# Fitting a helical minibinder to an SMI1/KNR4 family protein

This site on an SMI1/KNR4 family protein posed a mixed chemical problem. Built mostly from loops, it set acidic side chains and exposed backbone beside leucines and a tryptophan. A binder had to cover the greasy surfaces without stranding polar groups away from water.

Target sequence: MRTANPTTIVELWRSGRAPAWDGLYRADGSARGAQVDGDELSWFELGEPLDLDALLAASPDHVTEVGMPPDRVVALRDGSGYVGCGEGALGADGFFARFDEDHDVVWLVFLSDSNPFERVSVDGSLATFTNNLGNTLTVDLDDPDFAP

Starting minibinder, 68 residues: YSSSEPLTPEQWAEFREIMGGKIVKQLRYYIKDNPDASEEEIEEYLEELFEHYVKKFKRKLVLREVLQ

The predicted pose of the binder on its target:
Amino acid sequence: MRTANPTTIVELWRSGRAPAWDGLYRADGSARGAQVDGDELSWFELGEPLDLDALLAASPDHVTEVGMPPDRVVALRDGSGYVGCGEGALGADGFFARFDEDHDVVWLVFLSDSNPFERVSVDGSLATFTNNLGNTLTVDLDDPDFAP
Amino acid sequence: YSSSEPLTPEQWAEFREIMGGKIVKQLRYYIKDNPDASEEEIEEYLEELFEHYVKKFKRKLVLREVLQ
């Protein structure tokens, strides 16, 4: 059964990598496009479904190394896991993600134009991620479309 | 599209339109954060930025083909 094996996003994260297309990638193998207006973070939207495996079949080298320093991770108060954030390459890429209590990825959002995310805070179900310019992006952890 | 193929003239024009301002902005951030950087260090960073943004553009082209 395919559900017994880690999906592509889980395998990539375990090797310190992420897909280099702007998107939301879930541990169940589903994915959607994601878009931000650049490093101002004035708006953030989820888009249409993506097929990560098809994208990687067409261009297998479009993954990037990512880094998540320990000070960019916070534990969720309900004990369900963690949220964290970090950076990709060369000062333009950023990501934020949710992890389960075993530190496996639940979902990851990669944004090639957000700049690095340097800080995360959680207030109730709302997670706020701050990039290296001081701009913020807030998502509702309890909303599958992330609408605050 | 194949990420190993050279871009066409039309694709280079779109690259400039979409990515040119982003490259300049990131270079300005680098210079502000590294006021003592030599001309050689700035040129090396710019070369890395250019290659990075060409890869980003090629990823956009792949996405267009898959979504068709």

All structures and changes in binding described here were computed, and none was checked by experiment. Target residues are always labelled as such; all others belong to the binder.

## 1. Glu48Tyr, His52Asn, Lys56Gln, Val66Phe

On the binder's second helix, Glu48 and His52 lay against target Leu90, Lys56 formed a salt bridge with target Asp93, and Val66 met target Leu55. Compared with the starting design, this variant showed a predicted loss of affinity.

No reliable pose emerged. Removing a positive charge beside an aspartate may have contributed.

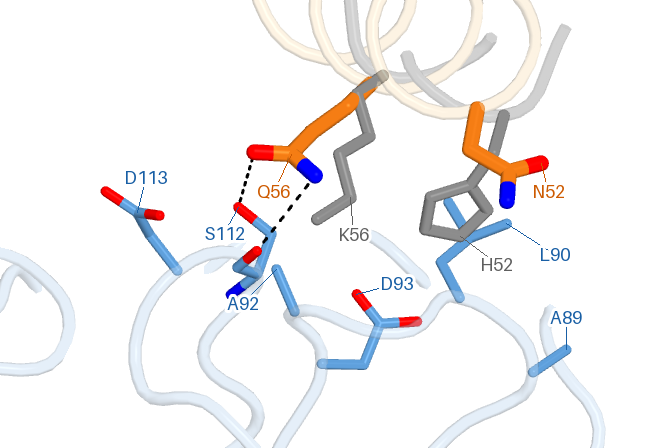
Lys56Gln and His52Asn near target Leu90 and Asp93, with old side chains gray, new ones orange and target residues blue. Throughout, dashed lines are the polar contacts of just the one model drawn; the discussion ignores those that don't recur across predictions.

## 2. Lys25Arg, Tyr45Arg, Lys55Asn, Leu67Tyr

Lys25, on the first helix, paired with target Asp39. Tyr45 and Lys55 grazed target Leu90 and His62, respectively, while Leu67 rested on target Leu50. With these substitutions, predicted binding got better, and all four were carried forward.

Arg25 kept the salt bridge, Arg45 hydrogen-bonded to the backbone of target Leu90, and Asn55 remained peripheral. Tyr67 covered target Leu50 and Leu55 and bonded to the backbone of target Asp51. A ring tipped with a hydroxyl plausibly suited this greasy patch with its polar edge.

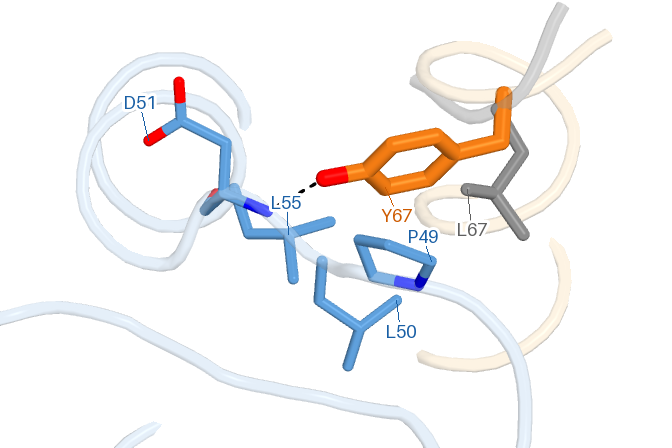
Leu67Tyr beside target Leu50, Asp51 and Leu55.

## 3. Lys22Pro, Val66Leu

Lys22 formed a salt bridge with target Asp113, and Val66 touched target Leu55. This variant was expected to bind more strongly than the running best, and replaced it.

Pro22 made no lasting contact, while Leu66 stayed on target Leu55. Arg59 gained a hydrogen bond to target His62, although Lys56 lost its bond to the backbone of target Ser112 and Val62 eased off target Trp21. The longer leucine may have fitted better, but the contacts did not clearly explain the gain.

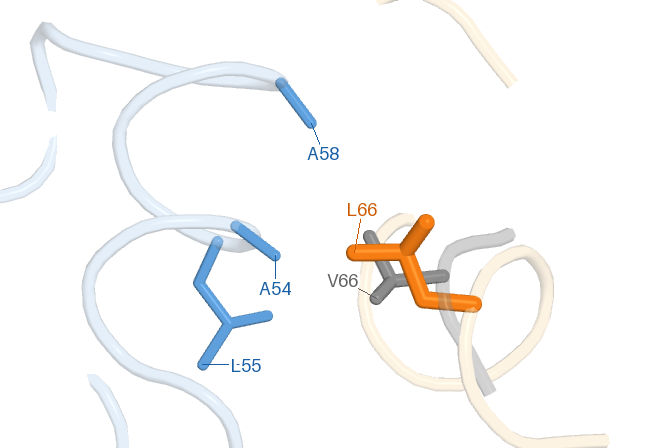
Val66Leu beside target Ala54, Leu55 and Ala58.

## 4. Tyr1Phe, Ile18Thr, Pro22Leu, Asn55Gly

Of these residues, only Asn55 reached across, brushing target His62. Engineered into the running best, the substitutions greatly loosened predicted binding.

The binder could not be placed with confidence. Glycine and threonine both favor helices poorly, so the damage may have been to the binder's own fold.

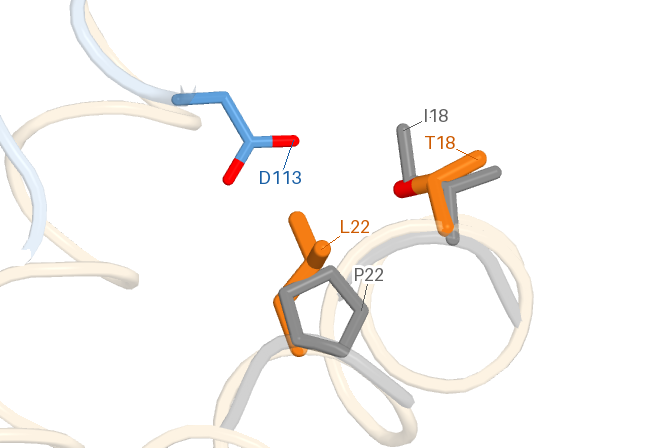
Pro22Leu and Ile18Thr with target Asp113, overlaid on the earlier pose.

## 5. Glu48Leu, His52Lys, Lys60Glu

Glu48 and His52 leaned on target Leu90, whereas Lys60 had no regular target partner. The substitutions stabilized the modelled complex, and this variant became the running best.

Leu48 gave target Leu90 a nonpolar neighbor. Lys52 lay along target Leu90 and Ala92, paired with target Asp93 and bonded to the backbone of target Ser112. Lysine's hydrocarbon stem and charged tip probably suited this mixed surface, though its share of the gain was not isolated. Glu60 stayed out of contact, while Lys56 now paired with target Asp22 and Tyr53 bonded to target Asp113.

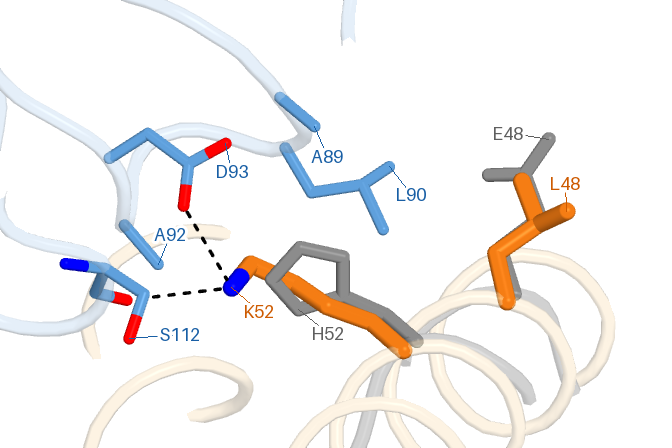
His52Lys and Glu48Leu near target Leu90, Asp93 and Ser112.

## 6. Gln26Trp, Arg59Thr, Leu66Trp

Gln26 hydrogen-bonded to target Asn115, and Leu66 met target Leu55. Arg59 both packed against and bonded to target Ala20, Trp21 and His62. Predicted binding under these substitutions was severely impaired.

The binder adopted a different pose, with Trp26 disengaged, Thr59 on target Gly67 and Met68, and Trp66 among target Met68, Val73, Phe99 and His103. These new contacts apparently could not replace the original fit.

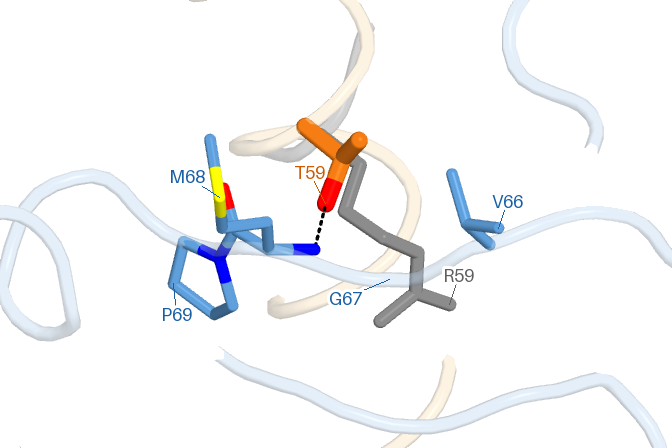
Arg59Thr near target Gly67 and Met68, with the old binder overlaid on the new pose.

## 7. Arg45Leu, Leu48Val, Arg59Met, Leu63Arg

Arg45 and Leu48 contacted target Leu90, while Arg59 and Leu63 shared target Trp21. Relative to the running best, this variant showed a large predicted loss of affinity.

Its pose was uncertain. Leucine and methionine lack arginine's side-chain hydrogen bonds, and Arg63 probably brought charge onto a nonpolar surface.

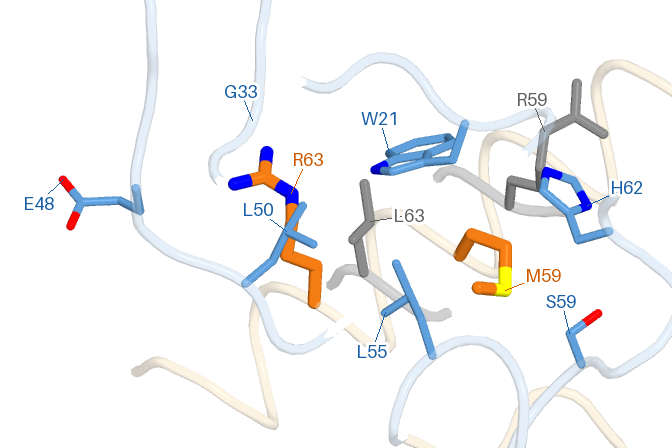
Arg59Met and Leu63Arg with target Trp21, Leu55 and His62.

## 8. Leu49Ile, Leu66Ile, Tyr67Arg

Leu49 touched target Leu90, Leu66 touched target Leu55, and Tyr67 spanned target Leu50 and Leu55. Here, computed binding got much worse.

No dependable contacts could be assigned. Isoleucine branches close to the backbone and may have packed awkwardly, while arginine was perhaps a poor replacement for a ring lying on leucines.

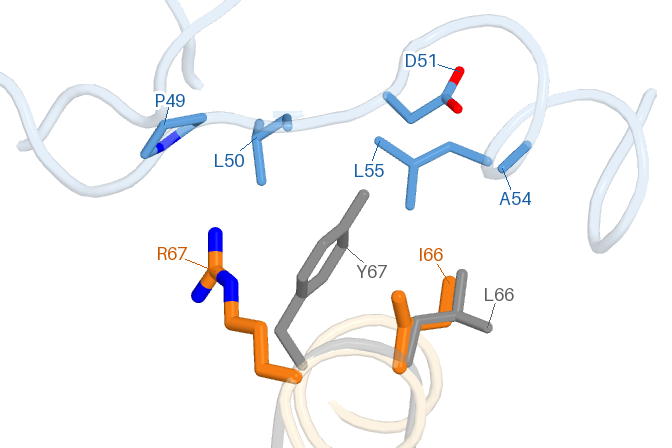
Tyr67Arg and Leu66Ile near target Leu50 and Leu55, overlaid on the earlier pose.

## 9. Lys52Ala, Leu63Arg

Lys52 paired with target Asp93, and Leu63 nestled against target Trp21 and Leu55. Binding was expected to be far weaker than the running best's.

The arrangement of the complex remained unresolved. The variant likely removed a charge where it had a partner and added one where it had none.

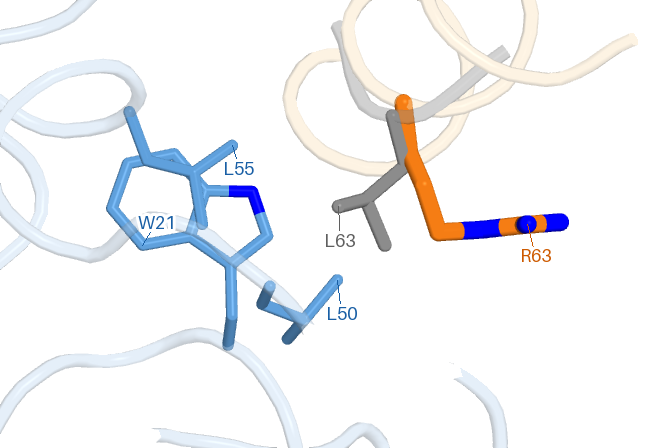
Leu63Arg near target Trp21, Leu50 and Leu55, overlaid on the earlier pose.

## 10. Gln26Lys, Leu48Met, Tyr53Asp, Arg59Asn

Gln26, Tyr53 and Arg59 hydrogen-bonded to target Asn115, Asp113 and His62, respectively, and Leu48 met target Leu90. Introduced together, the substitutions sharply loosened predicted binding.

No convincing pose was found. Among several possible causes, Asp53 may have repelled target Asp113.

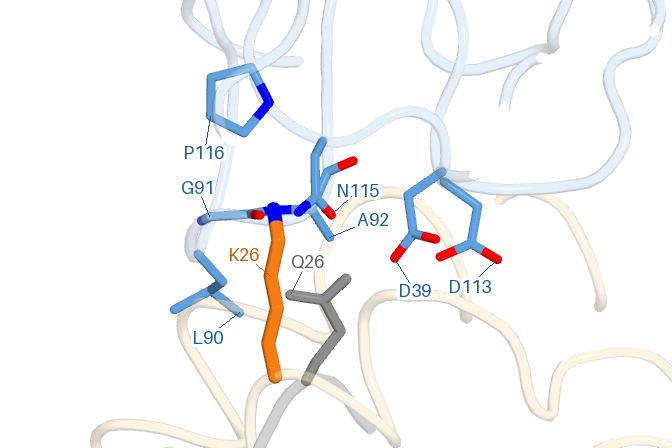
Gln26Lys near target Ala92 and Asn115, overlaid on the earlier pose.

## 11. Arg25Lys, Gln26Ile, Arg59Tyr

Arg25 bridged target Asp39 and Asp113, Gln26 bonded to target Asn115, and Arg59 engaged target Ala20, Trp21 and His62. The outcome was a strongly destabilized modelled complex.

Its geometry was unreliable. Isoleucine cannot hydrogen-bond through its side chain, and neither lysine nor tyrosine was likely to reproduce arginine's broad spread of donors.

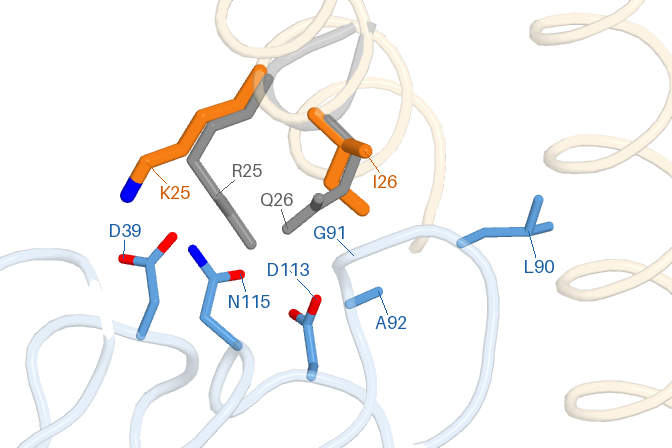
Gln26Ile and Arg25Lys near target Asp39, Asp113 and Asn115, overlaid on the earlier pose.

## 12. Asn55Thr, Lys56Asn

Asn55 rested on target His62, while Lys56 paired with target Asp22 and bonded to target Ser112. Computed binding under this pair was greatly impaired.

The new contacts could not be established. Short, neutral asparagine presumably forfeited the salt bridge, and both replacements are indifferent helix formers.

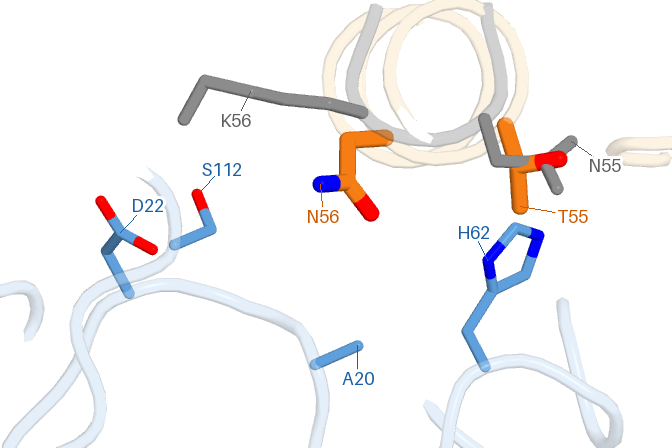
Lys56Asn and Asn55Thr near target Asp22, His62 and Ser112, overlaid on the earlier pose.

## 13. Pro22Leu, Asn55Gly, Leu66Val, Tyr67Gln

Pro22 skimmed target Asp113, Asn55 met target His62, and Leu66 and Tyr67 shared target Leu55. Against the running best, this variant showed a predicted loss of affinity.

Leu22 and Gly55 made only glancing contact, and Val66 touched target Ala54 and Leu55. Gln67 stayed on target Leu50 and bonded to the backbone of target Pro49, but left target Leu55. That reduced coverage, along with Arg25's lost bridge to target Asp113, may account for the decline.

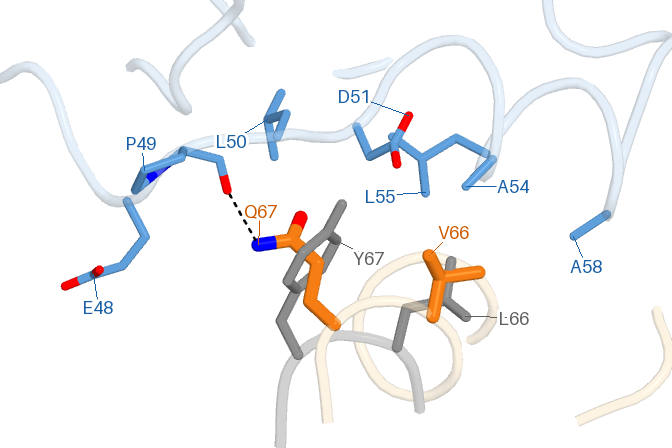
Tyr67Gln and Leu66Val beside target Pro49, Leu50 and Leu55.

## 14. Lys52His, Phe57Tyr, Val62Ile

Lys52 paired with target Asp93, Phe57 had no consistent target contact, and Val62 lightly brushed the surface around target Trp21. Predicted binding stayed about where it was, and the running best was retained.

His52 kept only the contact with target Leu90, Tyr57 remained unengaged, and Lys56 lost its salt bridge. Ile62's packing against target Trp21 and a new bond from Ser3 to target Ser59 may have compensated.

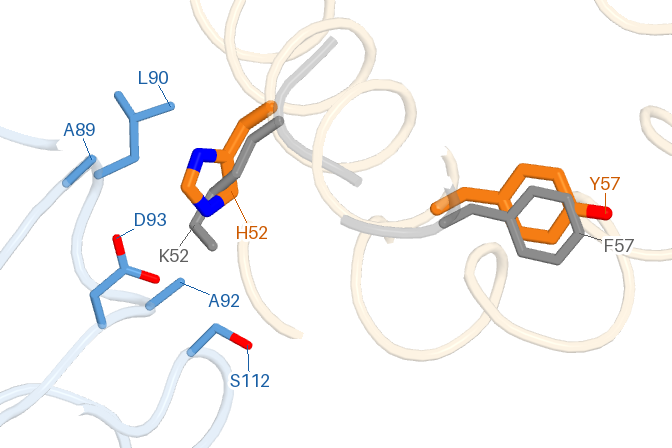
Lys52His and Phe57Tyr with target Leu90, Asp93 and Ser112.

## 15. Gln26Arg, Arg45Met, Arg59Met

Gln26 bonded to target Asn115, while Arg45 and Arg59 bonded to the backbone at target Leu90 and Ala20, respectively. This variant was expected to bind far more weakly than the running best.

It yielded no trustworthy pose. Methionine retains much of arginine's length, suggesting that reach without a polar tip was insufficient, although Arg26 could also have interfered.

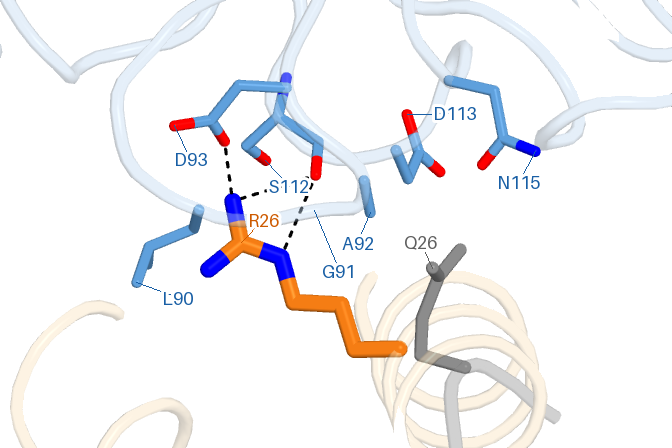
Gln26Arg with target Ala92, Asp113 and Asn115.

## 16. Asn55Gly, Tyr67Gln

Asn55 lay on target His62, and Tyr67 covered target Leu50 and Leu55. Built into the running best, this pair greatly loosened modelled binding.

Placement was uncertain, with a floppier helix and lost ring packing as possible causes. Variant 13 contained both substitutions yet suffered less, a difference the contacts did not explain.

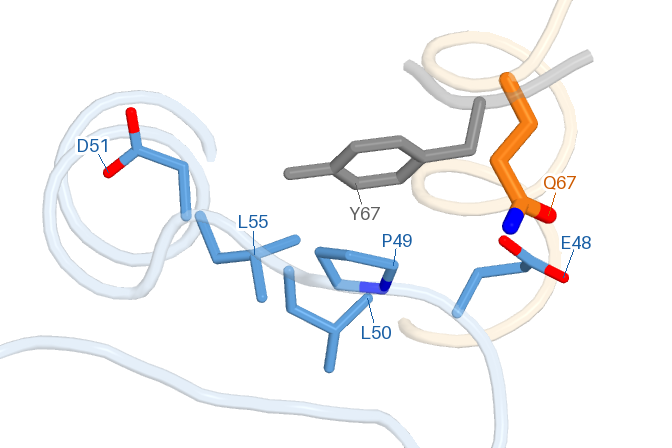
Tyr67Gln near target Leu50, Asp51 and Leu55, overlaid on the earlier pose.

## 17. Ser3Gln, Arg25Met, Arg59Asn, Leu66Val

Ser3, in a loop, grazed target Ser59, and Arg25 bridged target Asp39 and Asp113. Arg59 held target Ala20, Trp21 and His62, and Leu66 met target Leu55. The substitutions severely destabilized the predicted complex.

Gln3 and Asn59 bonded to target Ser59. Asn59 also kept target Trp21 and His62 but missed target Ala20, while Met25 and Val66 lost steady contact. The missing salt bridges and packing probably outweighed the new bonds.

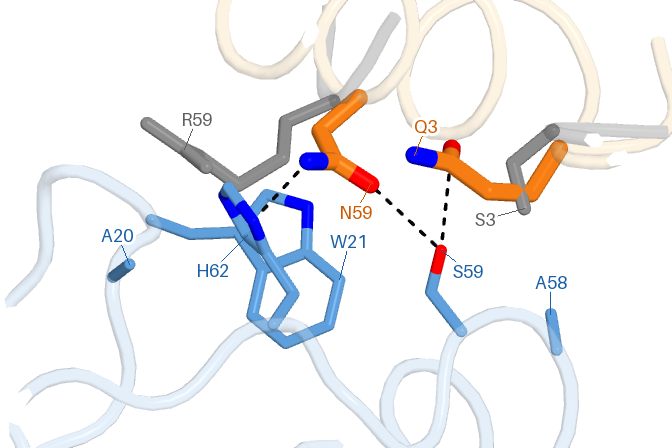
Arg59Asn and Ser3Gln near target Trp21, Ser59 and His62.

## 18. Arg45Ile, Arg59Thr

Both arginines bonded to loop backbone, at target Leu90 and Ala20. Predicted binding under these substitutions was heavily impaired.

No clear pose resulted. The short, branched replacements probably could not reach those backbone groups.

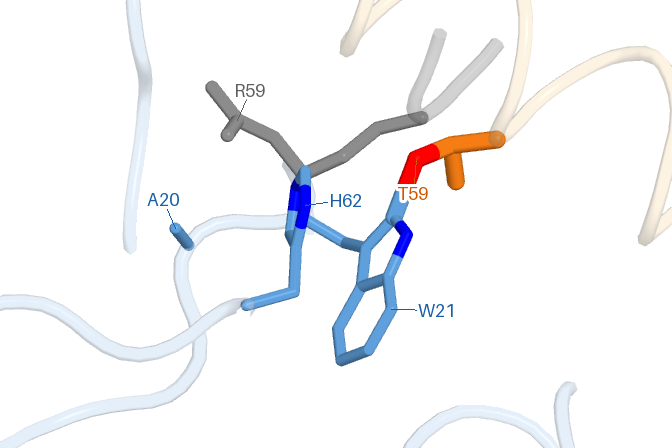
Arg59Thr with target Ala20, Trp21 and His62.

## 19. Tyr29His, Arg45Leu, Asn55Thr

Tyr29 bonded to target Asp39 and lay against target Leu133, Arg45 held target Leu90, and Asn55 touched target His62. Compared with the running best, this variant showed a large computed loss of affinity.

Its position on the target was doubtful. Histidine may have been too short to serve both of tyrosine's partners, and leucine lacks arginine's donors.

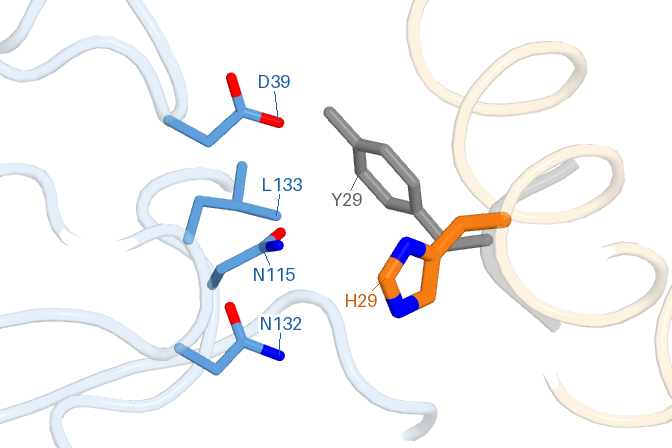
Tyr29His near target Asp39 and Leu133, overlaid on the earlier pose.

## What this target wants from a binder

The best design overall was variant 5, which also carried the substitutions of variants 2 and 3. It had a confidently modelled interface and was predicted to bind far better than the start.

Final sequence: YSSSEPLTPEQWAEFREIMGGPIVRQLRYYIKDNPDASEEEIEERLELLFEKYVNKFKRELVLRELYQ

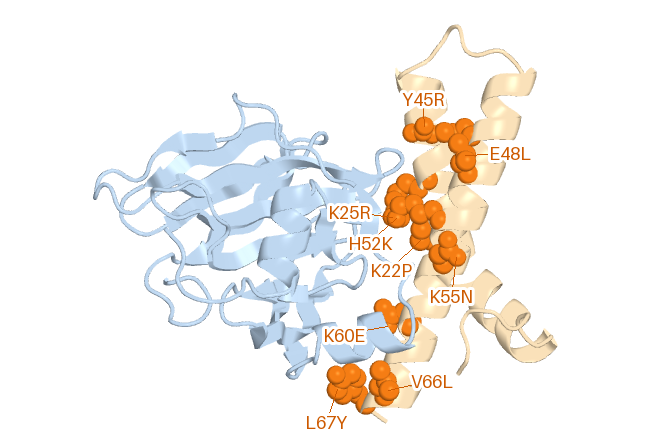
The final complex, with the target pale blue, the binder pale orange and side chains that differ from the start as orange spheres.

The predictions favored long, positive side chains facing the loops: Arg25 for target Asp39 and Asp113, Lys56 for target Asp22, Arg45 for the backbone of target Leu90, and Arg59 for target Ala20, Trp21 and His62. Lys52 suited target Asp93, though histidine was tolerated alongside other changes. Gln26, Tyr29 and Tyr53 supplied neutral hydrogen bonds.

They also favored nonpolar cover for the greasy patches: Leu48 and Leu49 on target Leu90, Leu63 and Leu66 around target Leu55, and Tyr67 combining ring packing with a bond to target backbone.

The predictions argued against replacing Arg59 or Arg45, neutralizing Lys56, or placing arginine at binder position 63, glycine or threonine at 55, or glutamine or arginine at 67. Because every variant combined substitutions, each of these preferences remains an inference.